# Minibinder against an alpha/beta hydrolase from Lactobacillales

Target sequence: SPVLSITATKDKVLNQEAYQEAKQYLPERTEYVSINGGNHGGFGSYGEQKGDGEAEISNADQQTVIVNTLENWLKKLK

Starting binder sequence: RRRARPALALRRGGLGMAVAAFLQPLSADLVRRIARRLGVEVYVLDAEGRLVSADDPRFEEVVAARRRADPAGDVPDPEDIRRVLERLQ

The two are predicted to dock like this:
């Protein structure tokens, strides 16, 4: 069963330690993609969040990258 | 215990189901954009691990409730992912 995990390099809200630990519980074929310059807020249009990192790309651009990342991943499946 | 988190189950025409594990609650608008752009059926998991389609009238309420409950985001519980995949086979 294919799994894709998407994160962002400027996300300071995500518990990085928990994320790294969780990788061992995901299937071996899991693909990991980190969006350069994205932050926590860029995964949803819900505004700034205290403690987040400063995004280097706009919210709209991050969402476009998310969609493109999913598209590329789906093309690789079968 | 780990919080359950939104995961998108994406179904392409034909066989095969894929799960995108997101560490953040996604907005309903983003989820619908994914469904339209990629031409796939998209499901989110509710707090009980049930699949809720982007076409379901409850969809926006489910997404909003998870966003309110998950301000920090956390990693999906692998057992929840496994259970979803087993149900879709």
């Amino acid at each position: 069963s294919p799994v894709l995990s998407i994160t962002a390099t400027k996300d300071k809200v995500l518990n990085q330690e928990a994320y790294q630990e969780a990788k061992q519980y995901l299937p071996e074929r899991t693909e990991y993609v980190s969006i350069n310059g994205g932050n926590h807020g860029g995964f949803g249009s819900y505004g700034e969040q205290k403690g987040d990192g400063e995004a280097e790309i706009s919210n709209a651009d991050q969402q476009t990258v998310i969609v493109n990342t999913l598209e590329n991943w789906l093309k690789k499946l079968k | 215990r780990r919080r359950a988190r939104p995961a998108l189950a994406l179904r392409r025409g034909g066989l095969g189901m894929a799960v995108a594990a997101f560490l953040q609650p996604l907005s309903a608008d983003l989820v619908r954009r994914i469904a339209r752009r990629l031409g796939v059926e998209v499901y989110v998991l509710d707090a009980e691990g049930r699949l809720v389609s982007a076409d379901d009238p409850r969809f926006e309420e489910v997404v909003a409730a998870r966003r309110r409950a998950d301000p920090a985001g956390d990693v999906p519980d692998p057992e929840d992912i496994r259970r979803v995949l087993e149900r879709l086979q």

Every structure and every effect on binding described here was computed with a structure prediction model; nothing was measured.

## R2Y

Assuming the binder acquired R2Y, the complex with the target was predicted to be more stable. Residue 2 sat in the loop at the start of the binder. Arg2 came only marginally near the target's Tyr25, and Tyr2 made no lasting contact at all. The gain therefore did not come from a new contact. Losing the arginine's positive charge may have mattered more than gaining an aromatic ring, but the model did not show why. R2Y was carried forward.

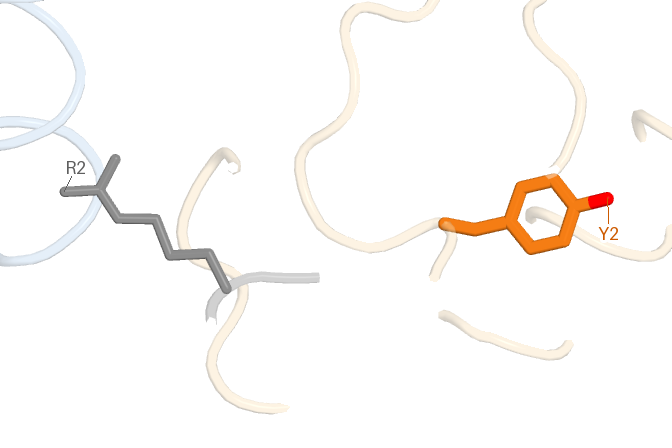
Close-up of R2Y, with the old side chain in gray, the new one in orange and no target residue (blue) near enough to be drawn. The close-ups each come from a single predicted structure, whose polar contacts are dashed; the text counts only contacts that most of the models share.

## L23P

L23P probably improved binding, according to the prediction. Position 23 lay in the loop after the binder's second strand. Leu23 had rested against the target's Leu14 and Tyr19; Pro23 sat against Thr7 and Phe43 instead. Next door, the binder's Gln24 gave up Phe43 for Tyr46 and gained a hydrogen bond to Gln49. Proline is still nonpolar, which plausibly suited the ring of Phe43. The incumbent now had R2Y and L23P.

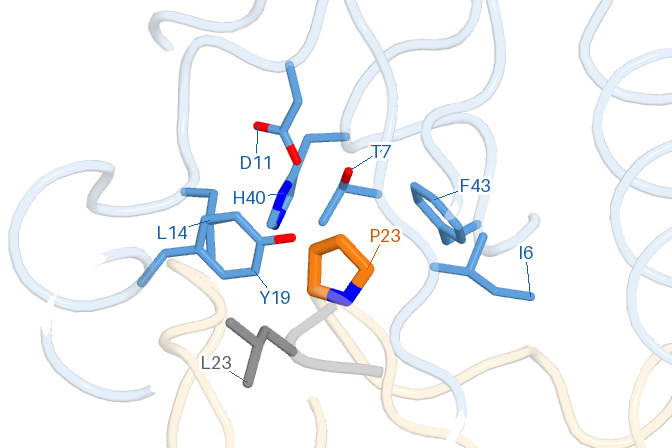
Close-up of L23P, with the target's Ile6, Thr7, Asp11, Leu14, Tyr19, His40 and Phe43.

## Y2D/R12Q/S27Y

Under Y2D/R12Q/S27Y, the predicted affinity of this binder moved sharply downward. All three positions were in loops. Residue 2 touched nothing before or after. Arg12 had hydrogen-bonded to the backbone of the target's Leu74 and Leu77 and lain against Leu74; Gln12 kept none of this. Ser27 lost its backbone hydrogen bond to Tyr46, while Tyr27 settled on Gly44. Glutamine is shorter than arginine and uncharged, which may explain the lost contacts at position 12, but the three substitutions were not separated. The incumbent stayed.

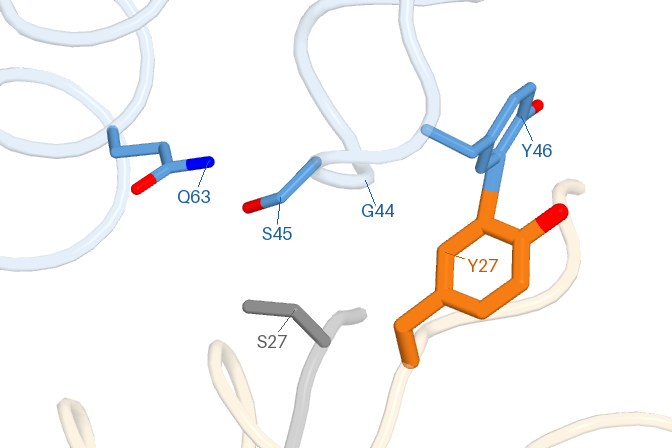
Close-up of S27Y, with the target's Gly44, Ser45, Tyr46 and Gln63.

## P6N

Note re P6N: predicted to leave affinity for the target as is. Residue 6, near the start of the binder, was clear of the target as proline and remained so as asparagine. The binder's Ser27 picked up a contact with Tyr46, with no visible benefit. A side chain that meets nothing on the target probably has little to lose by becoming polar. The incumbent was unchanged.

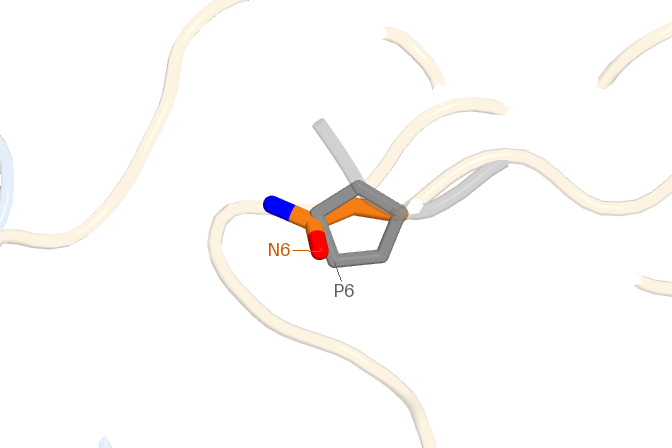
Close-up of P6N, with no target residue near enough to be drawn.

## A20G/Q24K/L26N/L30M

Assuming the binder acquired A20G/Q24K/L26N/L30M, the complex with the target was predicted to be far less stable. The model gave no trustworthy placement for this variant, so only the old contacts can be read. Ala20, in the second strand, had grazed Leu4, Leu70 and Trp73. Gln24 had bonded to the backbone of His40 and to Gln49, Leu26 had covered Phe43, and Leu30, on the first helix, had lain on Gln63. Polar Asn26 was probably a poor partner for the target's Phe43, though the blame cannot be divided among the four. The incumbent stayed.

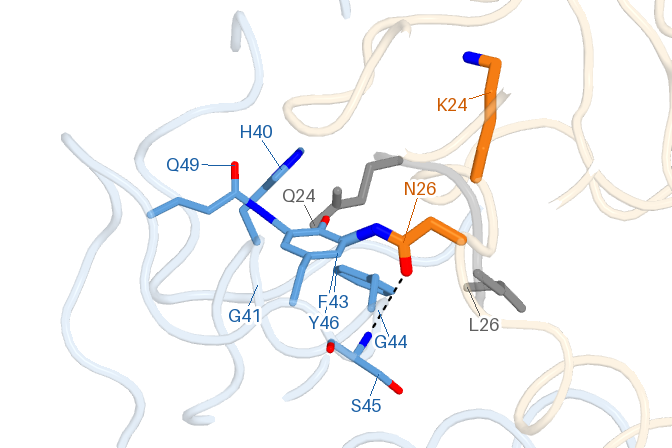
Close-up of Q24K and L26N, with the target's His40, Gly41, Phe43, Gly44, Ser45, Tyr46 and Gln49.

## Y2A

Y2A probably made no difference to binding, by the model's estimate. Tyr2 had no lasting contact with the target, and neither did Ala2. Since the small, uncharged alanine did as well as tyrosine, the aromatic ring was probably not what had made R2Y favorable. Tyr2 was kept.

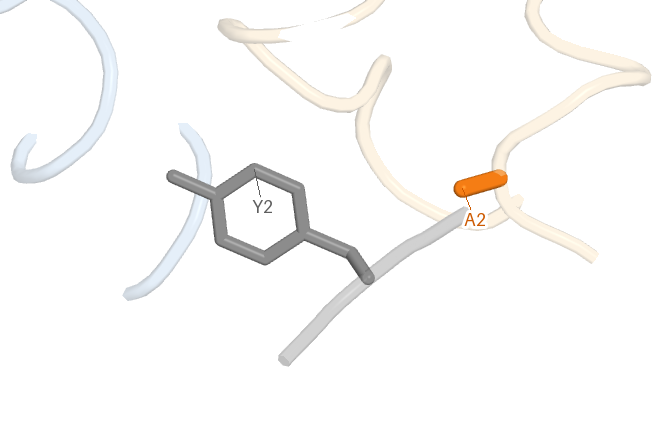
Close-up of Y2A, with no target residue near enough to be drawn.

## L26M

Under L26M, the predicted affinity of this binder moved downward. Leu26, in the loop leading to the first helix, had covered the target's Phe43. Met26 turned to Ile66 instead, and the backbone hydrogen bond from the binder's Met17 to Ser1 disappeared. Both side chains are nonpolar, so greasiness alone was not enough; the more flexible methionine probably did not replace leucine's contact with Phe43. Leu26 was kept.

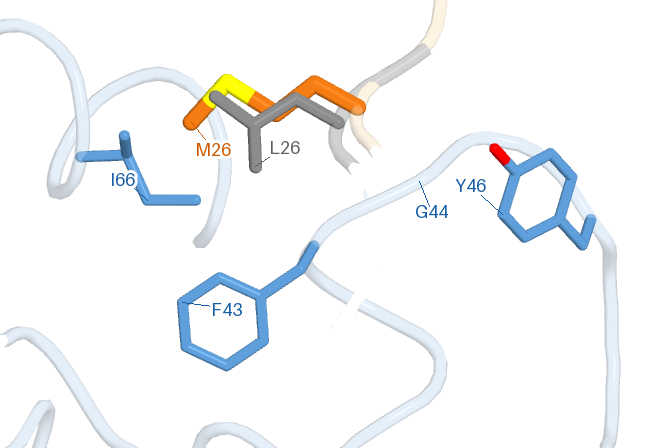
Close-up of L26M, with the target's Phe43, Gly44, Tyr46 and Ile66.

## Y2E/A20P/L38V/R67I

Note re Y2E/A20P/L38V/R67I: predicted to weaken affinity for the target severely. Again the variant had no reliable placement. In the incumbent, Tyr2 was idle, Ala20 lay at the edge of Leu4, Leu70 and Trp73, Leu38 on the first helix sat against Leu70 and Glu71, and Arg67 on the second helix lay on Tyr46. Proline has no backbone N-H to offer a strand, so A20P was a plausible culprit, but this combination could not prove it. The incumbent stayed.

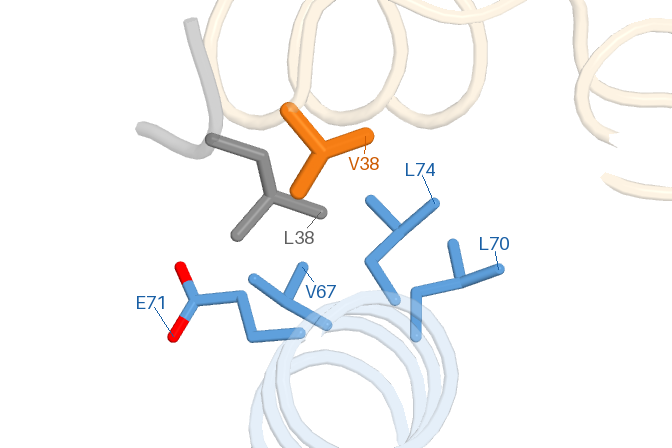
Close-up of L38V, with the target's Val67, Leu70, Glu71 and Leu74.

## F22V/L26A/L38K

Assuming the binder acquired F22V/L26A/L38K, the complex with the target was predicted to be far less stable. Phe22 had filled a nonpolar patch formed by the target's Ile6, Phe43 and Leu70; Leu26 had covered Phe43; Leu38 had met Leu70 and Glu71. No dependable placement emerged for the variant. Two side chains shrank and the third gained a charge beside a leucine, so a loss of nonpolar contact is the likely reason, with no way to rank the three. The incumbent stayed.

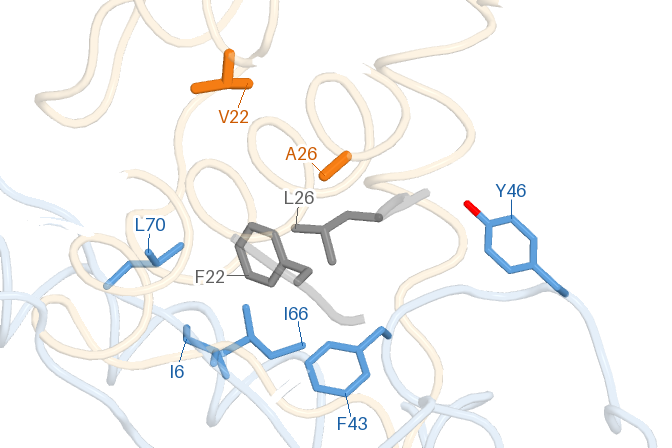
Close-up of F22V and L26A, with the target's Ile6, Phe43, Tyr46, Ile66 and Leu70.

## P78V

P78V probably made no difference to binding, as modelled. Pro78, on the third helix, had rested on the target's Tyr25. Val78 kept that contact and added Ala22. One nonpolar side chain had replaced another against the same surface, which probably explains the tie. Pro78 was kept.

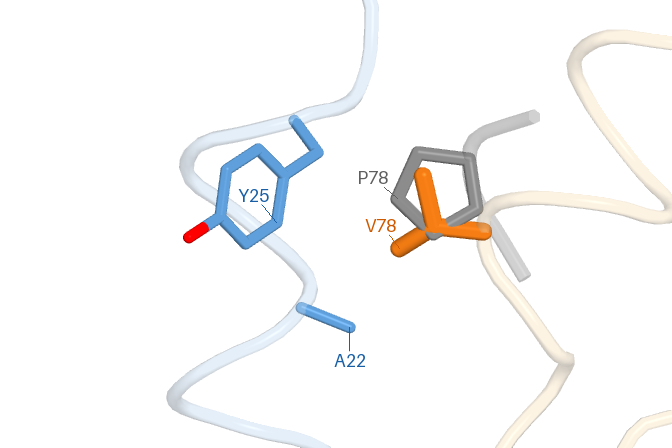
Close-up of P78V, with the target's Ala22 and Tyr25.

## L15R

Under L15R, the predicted affinity of this binder did not move. Leu15, in the loop before the second strand, had only skimmed the target's Lys78, and Arg15 held no lasting contact. The binder's Ala18 also lost its touch on Pro2. With so little contact at position 15 to begin with, there was probably little to forfeit. Leu15 was kept.

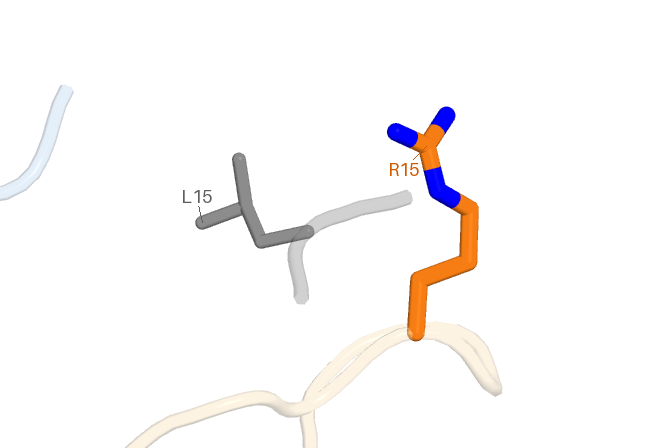
Close-up of L15R, with no target residue near enough to be drawn.

## A20P

Note re A20P: predicted to weaken affinity for the target severely. Here the substitution stood alone. Pro20 actually sat more firmly on the target's Leu70 and Trp73 than Ala20 had, yet the backbone hydrogen bonding between the binder's Val19 and Leu4 was lost, as were Met17's bond to Ser1 and Gln24's to the backbone of His40. Proline's missing N-H probably disturbed the strand, and extra side-chain contact did not compensate. Ala20 was kept.

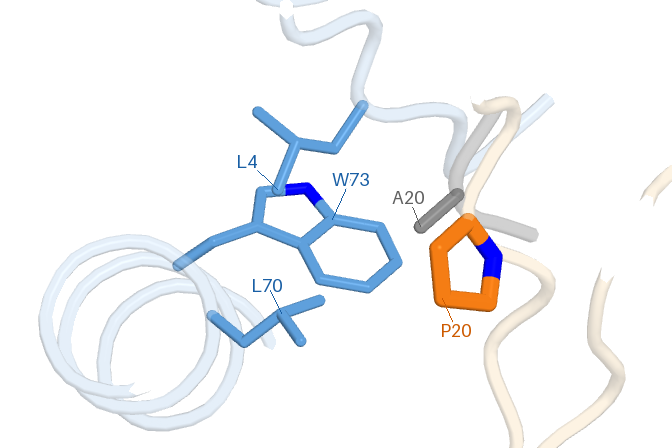
Close-up of A20P, with the target's Leu4, Leu70 and Trp73.

## A7I/G13D/A21R

Assuming the binder acquired A7I/G13D/A21R, the complex with the target was predicted to be more stable. Residues 7 and 13 touched nothing before or after. Position 21, in the second strand, kept its backbone pairing with the target's Leu4 and Ile6, and Arg21 added a contact with Ser5. The binder's Ser27 also gained bonds to Phe43 and to the backbone of Ser45. Arginine's longer side chain probably made the Ser5 contact possible, but the gain belongs to the set. All three substitutions joined R2Y and L23P in the incumbent.

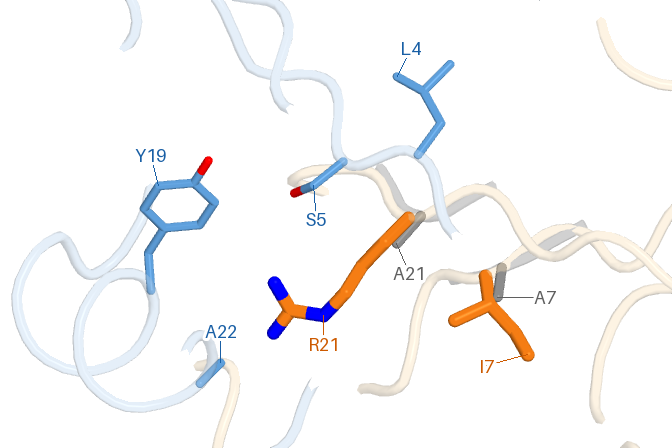
Close-up of A21R and A7I, with the target's Leu4, Ser5, Tyr19 and Ala22.

## Q24G/P25G/L26V/R67N

Q24G/P25G/L26V/R67N probably impaired binding, the model indicated. Gly24 kept only a backbone hydrogen bond to His40, where Gln24 had also covered His40 and Tyr46. Gly25 lost the backbone bond to Tyr46. Val26 hardly reached Phe43, and Asn67 hardly reached Tyr46, where Arg67 had also bonded to Gln49. All four side chains became smaller, which probably thinned the contact, though no single one can be blamed. The incumbent stayed.

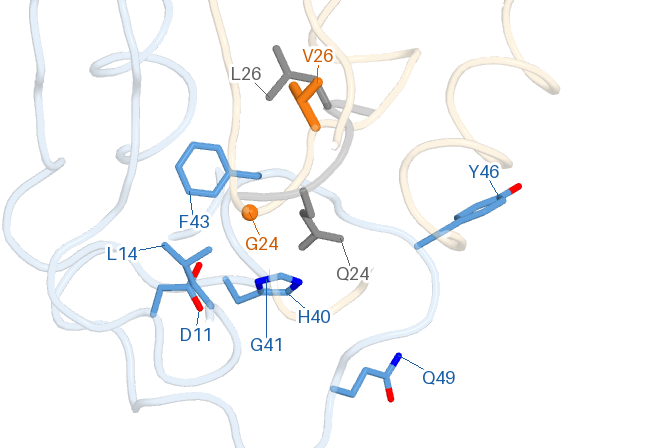
Close-up of Q24G and L26V, with the target's Asp11, Leu14, His40, Gly41, Phe43, Tyr46 and Gln49.

## P78M

Under P78M, the predicted affinity of this binder did not move. Met78 touched the target's Ala22 as well as Tyr25, just as Val78 had, while the binder's Pro23 lost Thr7. Another nonpolar side chain was probably simply equivalent on this surface. Pro78 was kept.

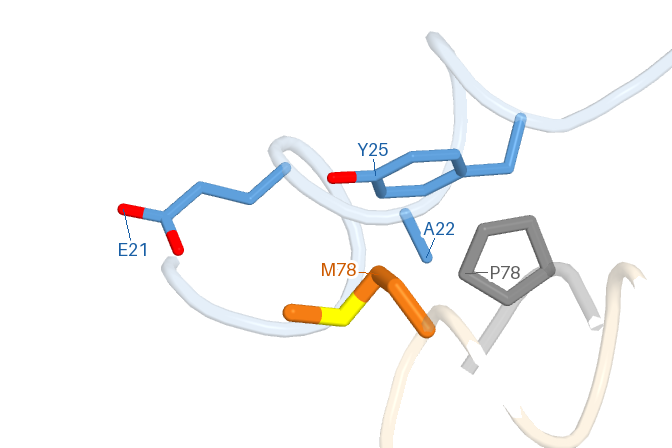
Close-up of P78M, with the target's Glu21, Ala22 and Tyr25.

## A54E/R66A/P71L/Q89P

Note re A54E/R66A/P71L/Q89P: predicted to improve affinity for the target. Residues 54, 66 and 89 had no lasting target contact before or after. On the second helix, Pro71 had only skimmed His40 and Gln49, whereas Leu71 rested on Gln49. The neighboring Asp70 of the binder gained a hydrogen bond to His40, and Pro78 moved from Tyr25 to Ala18. The new contacts around residue 71 are a plausible reason, but the four were never tested apart. All were carried forward.

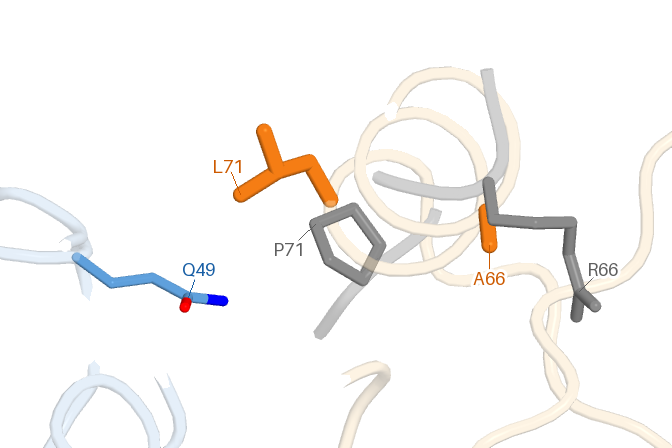
Close-up of P71L and R66A, with the target's Gln49.

## The final design

The last incumbent was the best design overall, and was predicted to bind far better than the start. It combined R2Y, L23P, A7I, G13D, A21R, A54E, R66A, P71L and Q89P, and its modelled interface was confident.

Final binder sequence: RYRARPILALRRDGLGMAVARFPQPLSADLVRRIARRLGVEVYVLDAEGRLVSEDDPRFEEVVAAARRADLAGDVPDPEDIRRVLERLP

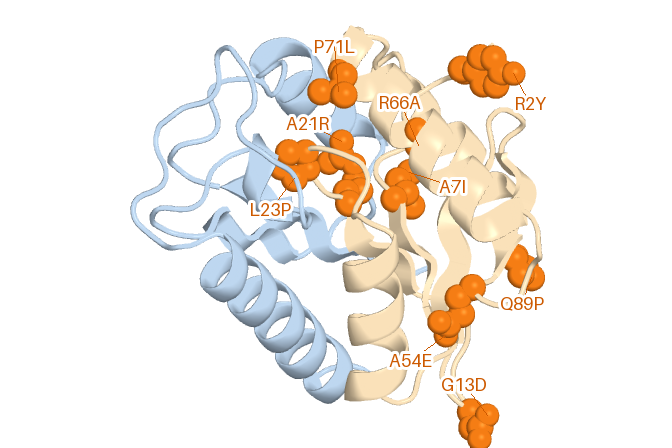
The whole final complex, with the target in pale blue, the binder in pale orange and the side chains that differ from the start as orange spheres.

## What this target wants from a binder

The predictions favored a binder strand, residues 18 to 21, that pairs through its backbone with the target's Leu4 and Ile6. Proline at position 20 should be avoided: it was costly even alone. Arg21 was compatible with the pairing, and reached Ser5.

Beside the strand, the target offered a nonpolar surface around Ile6, Phe43 and Leu70. Phe22, Leu26, Ile34 and Leu38 of the binder covered it. The evidence was clearest for Leu26, where methionine alone was worse; smaller or polar replacements there, and changes to Phe22 and Leu38, failed only in combinations. Large nonpolar side chains remain the safer choice. Pro23 was favored over leucine.

Around the rim, polar groups helped hold the modelled complex: Arg12 at the backbone of the target's Leu74 and Leu77, Gln24 at His40, and Arg67 at Tyr46 and Gln49. Their replacements lost ground only alongside other substitutions, so keeping them is prudent rather than proven. Leu71 and Asp70 near Gln49 and His40 looked promising with the same caution.

Elsewhere there was freedom. Position 78 accepted proline, valine or methionine, and positions 6 and 15 tolerated a polar or charged residue. At position 2, arginine was disfavored, while tyrosine and alanine were equivalent. Such positions are better used for other needs than for seeking affinity.